Designing a minibinder against an EthD family reductase

How can a binder cover a surface that is both oily and charged? This site on an EthD family reductase from Alphaproteobacteria mixes methionines and other nonpolar side chains, which tend to avoid water, with acidic groups that are costly to take out of it.

Target sequence: MAVAQLLVYSNPAAGKEAEYNRWYDEQHIPDLLKIPGVVAAQRFTTDGGEWSYVTVYELDTADQAMVMEGIQSRVDTPAMVMSDAIDLETVKMVFCAAASPRQSR

Starting binder, 91 residues: SEEERLEERFEELAESDEPQLYELFLLIALLYFKLRRIRRRIKRLRNGEDDDGDDGEIEELEEKEERLERLKKRAKEKFDEQVEELKRASQ

Predicted starting complex, target first:
């Protein structure tokens, strides 16, 4: 059960959407799932606006410093392979802690 | 200049009253890729693979590389500082 989420909004670089989706699905998400605290991930398309995609990472911790330390320590290493197909200039990251118990049908 | 814009972005983040971990991480990642591109360009120029042979361009790129490397170091130090602040606040 996730106690928090990290939302990552992003866009492919111009002309590189196919490469961006392959890299994201086949390399990036697997790399992120190895980070302590990251327990699941799912990518979504948006209905427009500034970003075409959002990834929801489910976290089993609300310790955002721990999660971001894990990400930062890997970004400059083979443990997190990055791609020129993502437009880093427009990426937005939002940390969301649970505001309520999960409700469901 | 692009370097000036990135330095201004860092200064705004560093002056914030709130932790800016995500924005600092994104700046660090962006600097990593820009430095990679500069280094590849310098290497091509030194190897004669790009046909301009202008030592002036290599020197300009080396100055940009040093400036961006200093910025990346500052951003990493600030990131580490804010991680520590958040860990103390969560006690």
């Amino acid at each position: 059960m996730a106690v928090a989420q990290l939302l990552v909004y992003s866009n492919p670089a111009a002309g590189k959407e196919a490469e961006y989706n392959r890299w994201y699905d086949e390399q990036h998400i697997p790399d992120l799932l190895k980070i302590p605290g990251v327990v699941a991930a799912q990518r979504f398309t948006t209905d427009g606006g500034e970003w075409s995609y959002v990834t929801v990472y489910e976290l089993d911790t609300a310790d955002q410093a721990m999660v971001m330390e894990g990400i930062q320590s890997r970004v400059d290493t083979p443990a997190m392979v990055m791609s020129d197909a993502i437009d880093l200039e427009t990426v937005k990251m939002v940390f969301c802690a649970a505001a309520s118990p999960r409700q469901s049908r | 200049s692009e370097e000036e814009r990135l330095e201004e972005r860092f200064e705004e983040l560093a002056e914030s009253d709130e932790p800016q971990l995500y924005e600092l991480f994104l700046l660090i990642a962006l600097l990593y890729f820009k430095l990679r591109r500069i280094r590849r360009r310098i290497k091509r120029l030194r190897n004669g693979e790009d046909d301009d042979g202008d030592d002036g361009e290599i020197e300009e790129l080396e100055e940009k590389e040093e400036r961006l490397e200093r910025l990346k170091k500052r951003a990493k130090e600030k990131f580490d500082e804010q991680v520590e602040e958040l860990k103390r606040a969560s006690q």

All structures and outcomes here are computed predictions, untested by experiment.

At the start, binder helix 2 lies across target M68, V75, L88 and M93, helix 3 meets target A65, E69 and Q72, and helix 1 reaches target E89. Each trial mutates the template, meaning the best design so far. Residues belong to the binder unless marked as the target's.

Trial 1. Q: True or false: Y32H with F79M weakens predicted binding. A: False; it barely shifts, and the template stays. H32 rests against target D76, as the tyrosine does. On helix 3, F79 covers target M68, E69 and Q72, whereas M79 meets target Q72 and V75. The binder shifts position, and Y22 loses its hydrogen bond to target Q64. Flexible methionine may compensate by finding different packing.

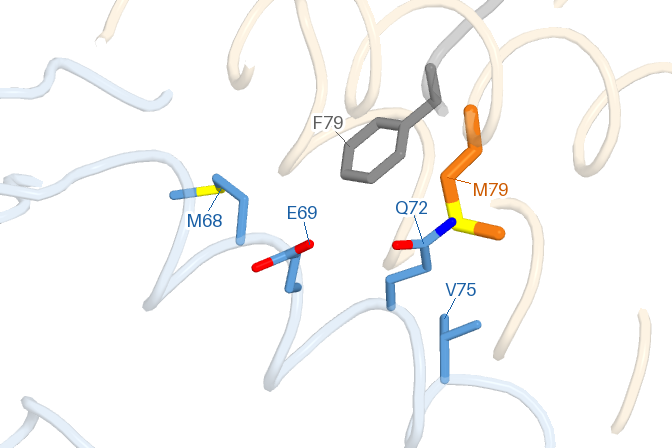
F79M beside target M68, E69, Q72 and V75, with the old side chain gray, the new one orange and target residues blue. Each close-up shows one of several predicted models, with close polar atoms joined by dashes; only those that persist from model to model count as bonds in the text.

Trial 2. Q: Is the variant with Y32F and R37D worth pursuing for binding? A: Not for binding, which is predicted to be unchanged, so the template stays. F32 still lies against target D76 without the hydroxyl. Reversing the charge at position 37 on helix 2 removes a salt bridge to target D84, which F33 now touches. Neither the hydroxyl nor that bridge appears essential.

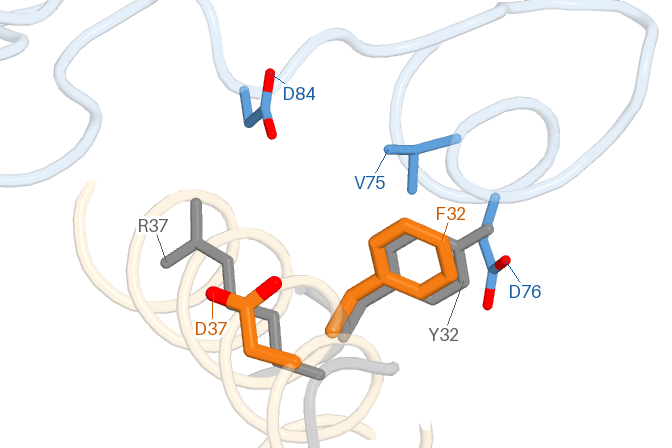
Y32F and R37D beside target V75, D76 and D84.

Trial 3. Q: Could you check whether R5T with V83D gives the target a stronger partner than the template? A: No, a far weaker one is predicted, and both are dropped. On helix 1, T5 loses arginine's salt bridge to target E89. On helix 3, a valine that only grazes target A65 and E69 becomes an acid close to that same glutamate. Repulsion is a plausible cause, though the two effects are not separated.

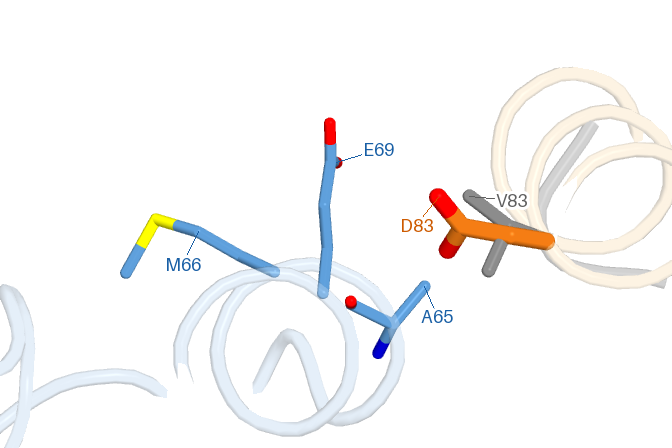
V83D beside target A65, M66 and E69.

Trial 4. Q: After Y22R and F79T, how well does this binder bind? A: Probably less well than before, so the template stays. Y22 on helix 2 contacts target L6, Q64, M68, M93 and F95. Arginine keeps much of this and adds a hydrogen bond to the backbone of target M93, but loses target L6. Small T79 only brushes target Q72, from which F25 and I28 also disengage. Thinner packing on that target helix may explain the decline.

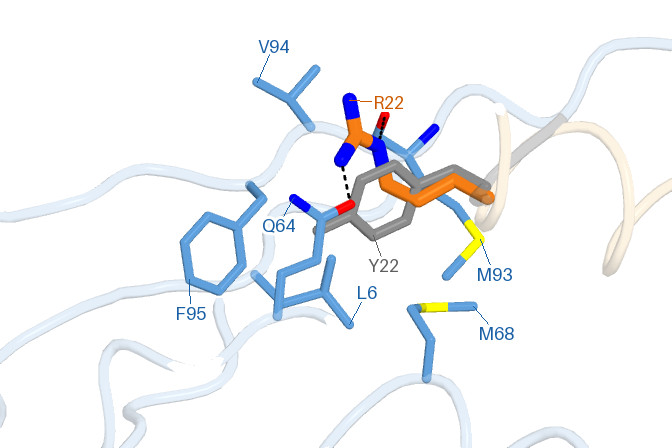
Y22R among target L6, Q64, M68, M93 and F95.

Trial 5. Q: True or false: L30R with V83I weakens predicted binding. A: False; it hardly moves, and neither is kept. On helix 2, R30 adds target L88 to leucine's contact with target E89. The larger I83 settles against target A65 and E69 without bringing a charge. Meanwhile R5, R9 and K34 all lose their salt bridges to target E89, so gains and losses may cancel.

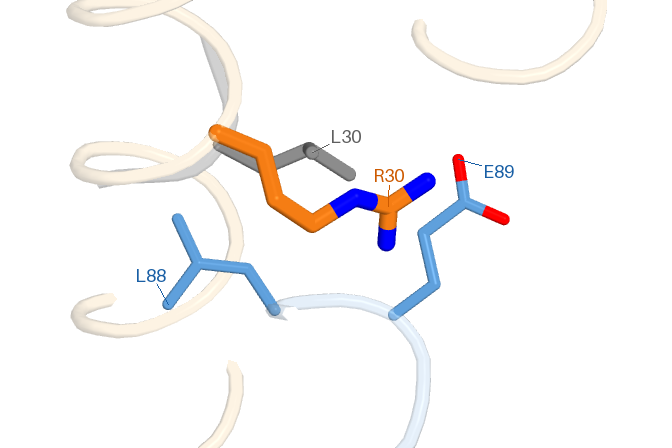
L30R beside target L88 and E89.

Trial 6. Q: Is the variant with K76Q and K87Y worth pursuing? A: No, it is predicted to bind worse and is set aside. These helix 3 lysines form salt bridges with target D76 and E69, respectively. Q76 instead hydrogen-bonds to target Q72, while Y87 touches target A65 and hydrogen-bonds to target E69. Neutral contacts may be a poor exchange for positive charge beside these acids, though either mutation could be responsible.

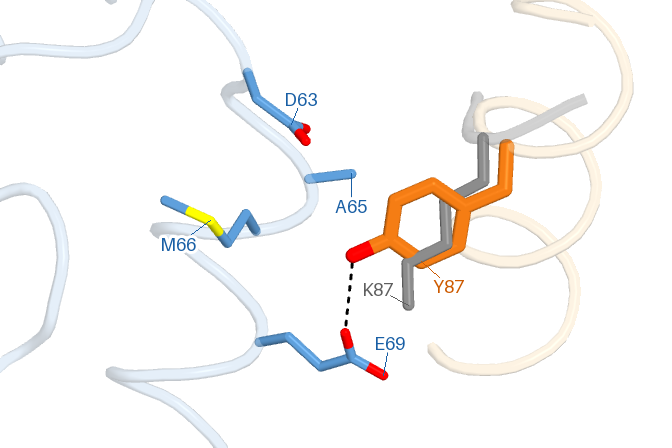
K87Y beside target D63, A65, M66 and E69.

Trial 7. Q: Does I28F with K87H give the target a stronger partner than the template? A: No, an equivalent one is predicted, and the template stays. On helix 2, F28 keeps isoleucine's contact with target Q72 and extends to target V75. H87 gives up the salt bridge to target E69, and Y22 parts from target L6 and Q64. The added packing may offset these losses.

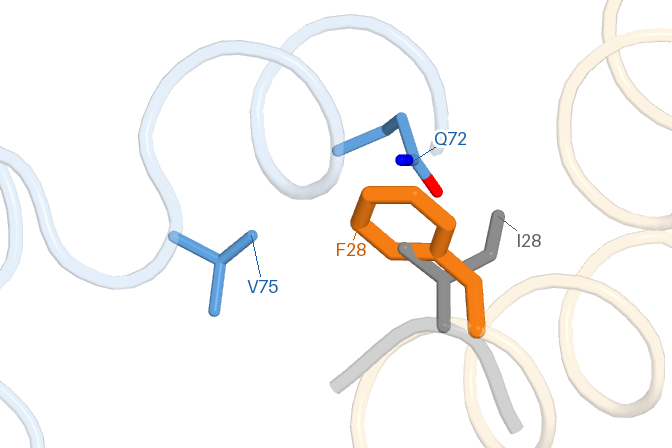
I28F beside target Q72 and V75.

Trial 8. Q: After Y22E and F79N, how well does this binder bind? A: Probably less well, so both are discarded. E22 retains the hydrogen bond to target Q64 and contact with target M93, but loses target L6, M68 and F95. N79 merely skims target Q72. Replacing both rings with smaller polar groups likely leaves nonpolar surface poorly covered.

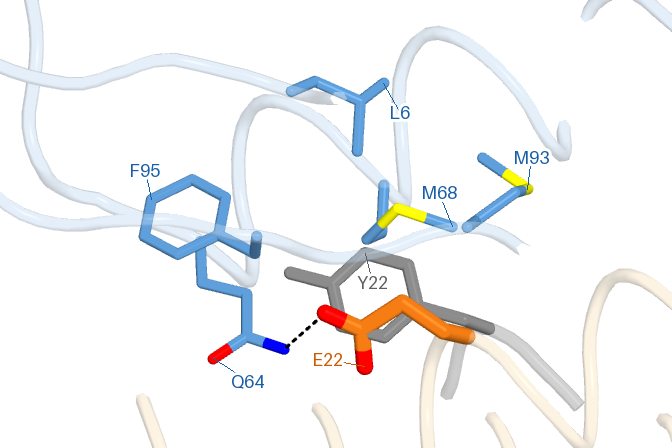
Y22E among target L6, Q64, M68, M93 and F95.

Trial 9. Q: True or false: L30I with K72E weakens predicted binding. A: False; it stays about level, and the template is unchanged. Position 30 trades contact with target E89 for target L88, and K34 loses its bridge to target E89. On helix 3, K72 has no lasting contact, while E72 sits near the like-charged target D76. An exposed glutamate may have room to ease that repulsion.

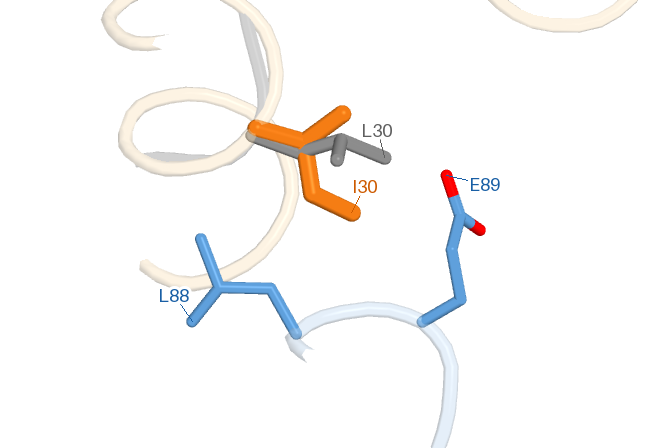
L30I beside target L88 and E89.

Trial 10. Q: Is the variant with R9E and F25V worth pursuing? A: Not for binding, which is computed to be much the same, so neither is kept. E9 on helix 1 loses arginine's bridge to target E89. On helix 2, F25 spans target M68, I71, Q72, V75 and M93, while valine reaches only target M68 and Q72. K72 gains a bridge to target D76, but the contacts do not fully explain why so much loss is tolerated.

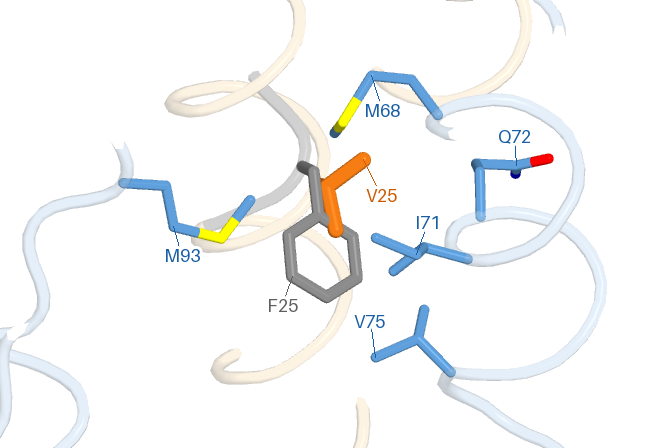
F25V among target M68, I71, Q72, V75 and M93.

Trial 11. Q: Could you check whether F25R with F33Y gives the target a stronger partner? A: No, a much weaker one is predicted, and the template stays. R25 touches target M68 and I71 but loses the ring's other contacts. Farther along helix 2, Y33 keeps phenylalanine's contacts with target M82 and L88 and hydrogen-bonds to the backbone of target S83. Since valine is tolerated at 25, burying a charge is a likelier cause than lost packing alone, though F33Y may contribute.

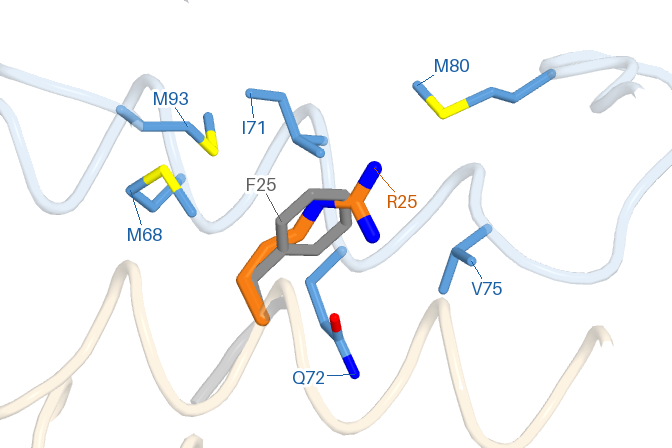
F25R among target M68, I71, Q72, V75 and M93.

Trial 12. Q: After Y22L and A29W, how well does this binder bind? A: Probably about as well as before, and neither is carried forward. L22 touches target M68, M93 and V94 but lacks tyrosine's hydrogen bond to target Q64. On helix 2, A29 scarcely reaches the target, whereas tryptophan meets target W23, H28, M82 and L88. There seems to be room for a large ring, without a net gain in this pairing.

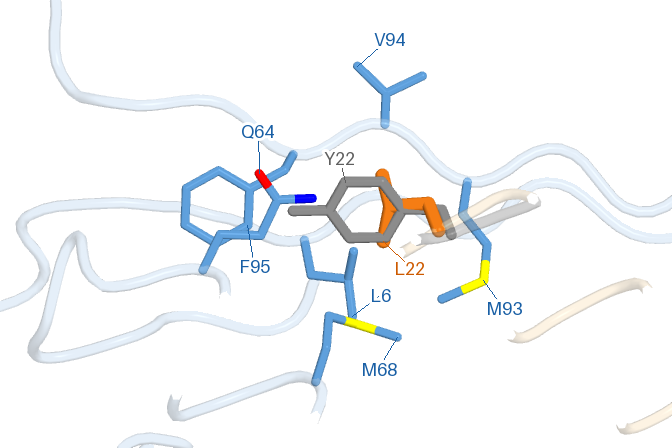
Y22L among target L6, Q64, M68, M93, V94 and F95.

Trial 13. Q: True or false: Y22T with D80S weakens predicted binding. A: False; predicted binding strengthens, and this design becomes the template. Of tyrosine's partners, T22 keeps only target M68 and M93. Position 80 on helix 3 makes no stable contact before or after. Elsewhere, L30 gains target L88 and R36 bridges to target D76, while R9 loses its bridge to target E89. A smaller residue may let helix 2 settle, or removing an acid may suit this acidic site; the contacts cannot decide.

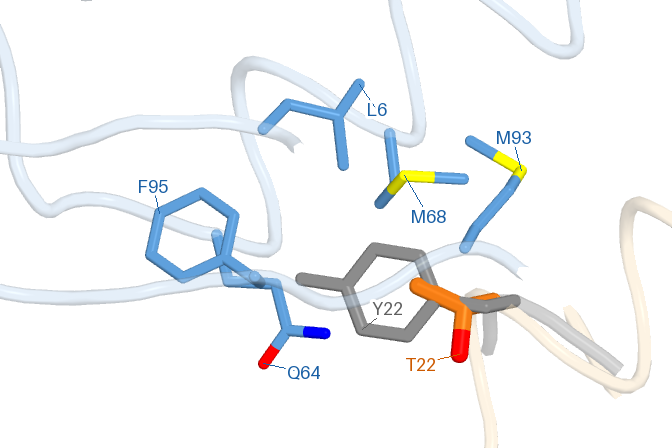
Y22T among target L6, Q64, M68, M93 and F95.

Trial 14. Q: Is the variant with L30M and F79L worth pursuing? A: No, it is predicted to bind far worse, and both are dropped. M30 keeps target E89 but loses target L88. L79 holds target Q72 but loses target M68 and E69, while F25 and I28 come away from target Q72. The ring at 79 may support its neighbours' packing in a way leucine cannot. Bridges gained from K72 and K76 to target D76 do not rescue the design.

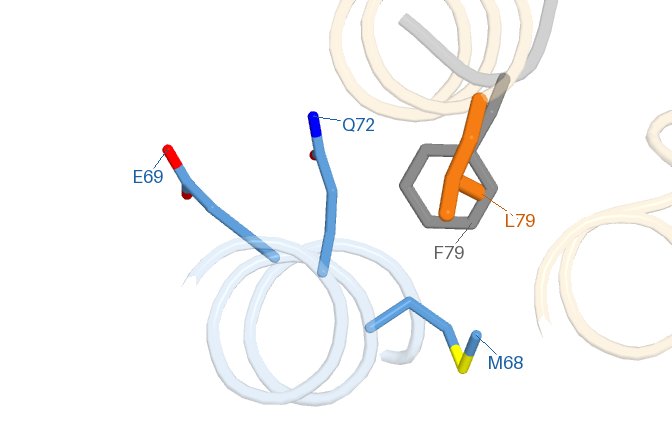
F79L beside target M68, E69 and Q72.

Trial 15. Q: Does F25Y with F33M give the target a stronger partner than the template? A: Yes, a stronger one is predicted, and both join the template. Y25 preserves all of phenylalanine's contacts while adding an uncharged hydroxyl. F33 in the outgoing template touches target D84 and L88; methionine also reaches target M82 and S83, and R37 regains its bridge to target D84. A flexible side chain may follow this target loop better, but neither mutation is tested alone.

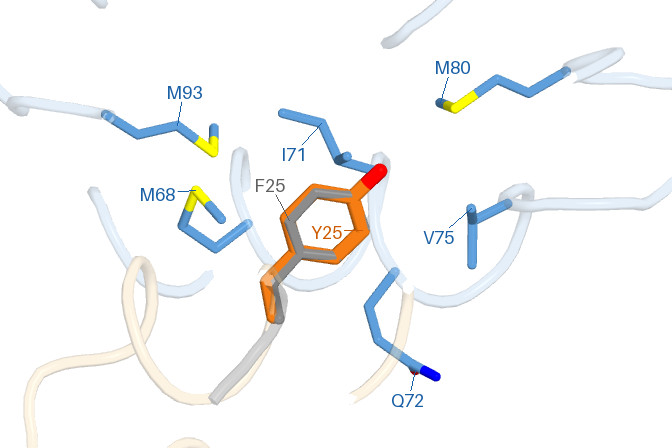
F25Y among target M68, I71, Q72, V75 and M93.

Trial 16. Q: After Y32M and F79L, how well does this binder bind? A: Probably far less well, so the template stays. M32 keeps target D76 and exchanges target V75 for target M82. L79 again loses target M68 and E69, and Y25 loses target Q72. A large decline alongside a different companion mutation makes F79L the main suspect, without isolating it.

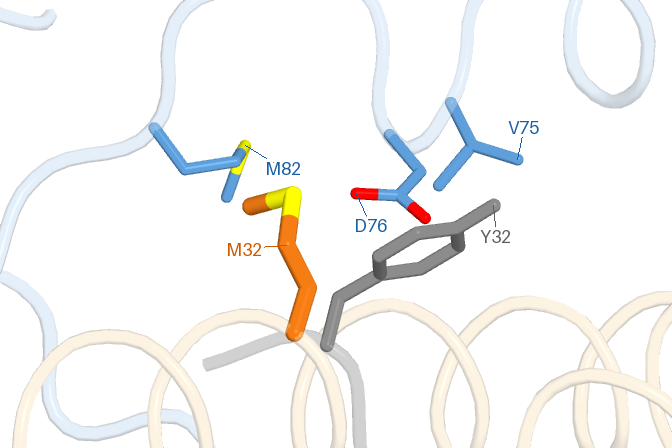
Y32M beside target V75, D76 and M82.

Trial 17. Q: True or false: Y25I with L86W weakens predicted binding. A: True, and neither is kept. I25 holds target M68, I71 and Q72 but loses target V75 and M93. On helix 3, L86 touches target A65, and tryptophan extends to target D63 and Q64 as well. Lost ring packing may matter, but valine is tolerated at 25 in an earlier template, so the bulk at 86 could also be responsible.

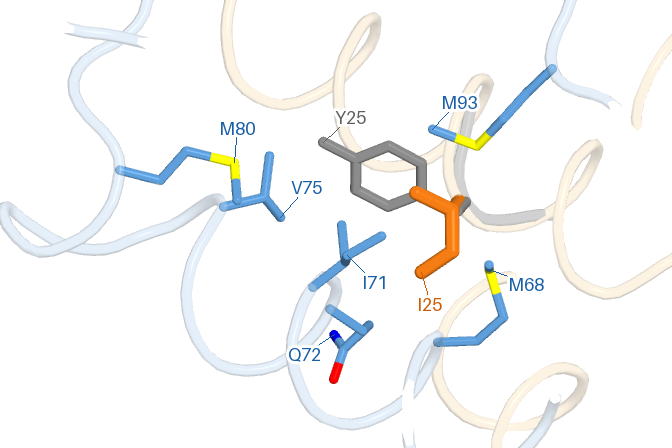
Y25I among target M68, I71, Q72, V75 and M93.

The best design comes from trial 15. It carries Y22T, F25Y, F33M and D80S, has a confidently modelled interface, and is predicted to bind far better than the start.

Final binder: SEEERLEERFEELAESDEPQLTELYLLIALLYMKLRRIRRRIKRLRNGEDDDGDDGEIEELEEKEERLERLKKRAKEKFSEQVEELKRASQ

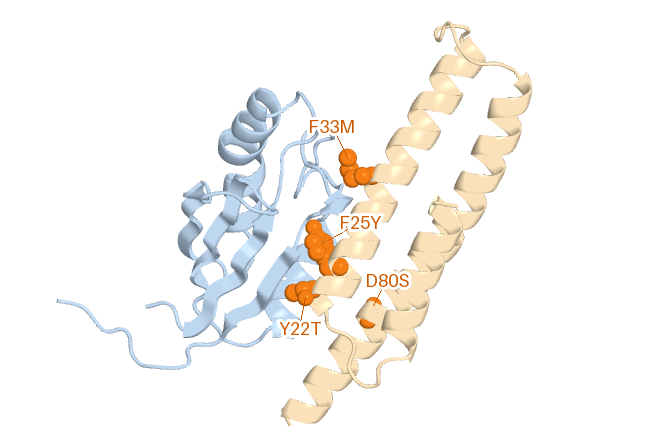
The whole final complex, with the target pale blue, the binder pale orange and side chains that differ from the start as orange spheres.

What does this target want from a binder? The predictions favor an uncharged core on helices 2 and 3. Y25 spans target M68, I71, Q72, V75 and M93, while F79 covers target M68, E69 and Q72. Compact T22 meets target M68 and M93, and flexible M33 follows the target loop from M82 to D84. The gains come in pairs, T22 with S80 and Y25 with M33. L21, L26, I28, L30, Y32 and L86 complete the packing.

Around that core, the predictions favor positive side chains facing acids: R5 and K34 at target E89, R37 and R40 at target D84, and K87 at target E69. Several of these bridges appear dispensable, and extra contacts do not always help. With the caution that every mutation is tested in a pair, the predictions favor avoiding arginine at 25, aspartate at 83, the joint loss of the lysines at 76 and 87, and leucine or small polar residues at 79.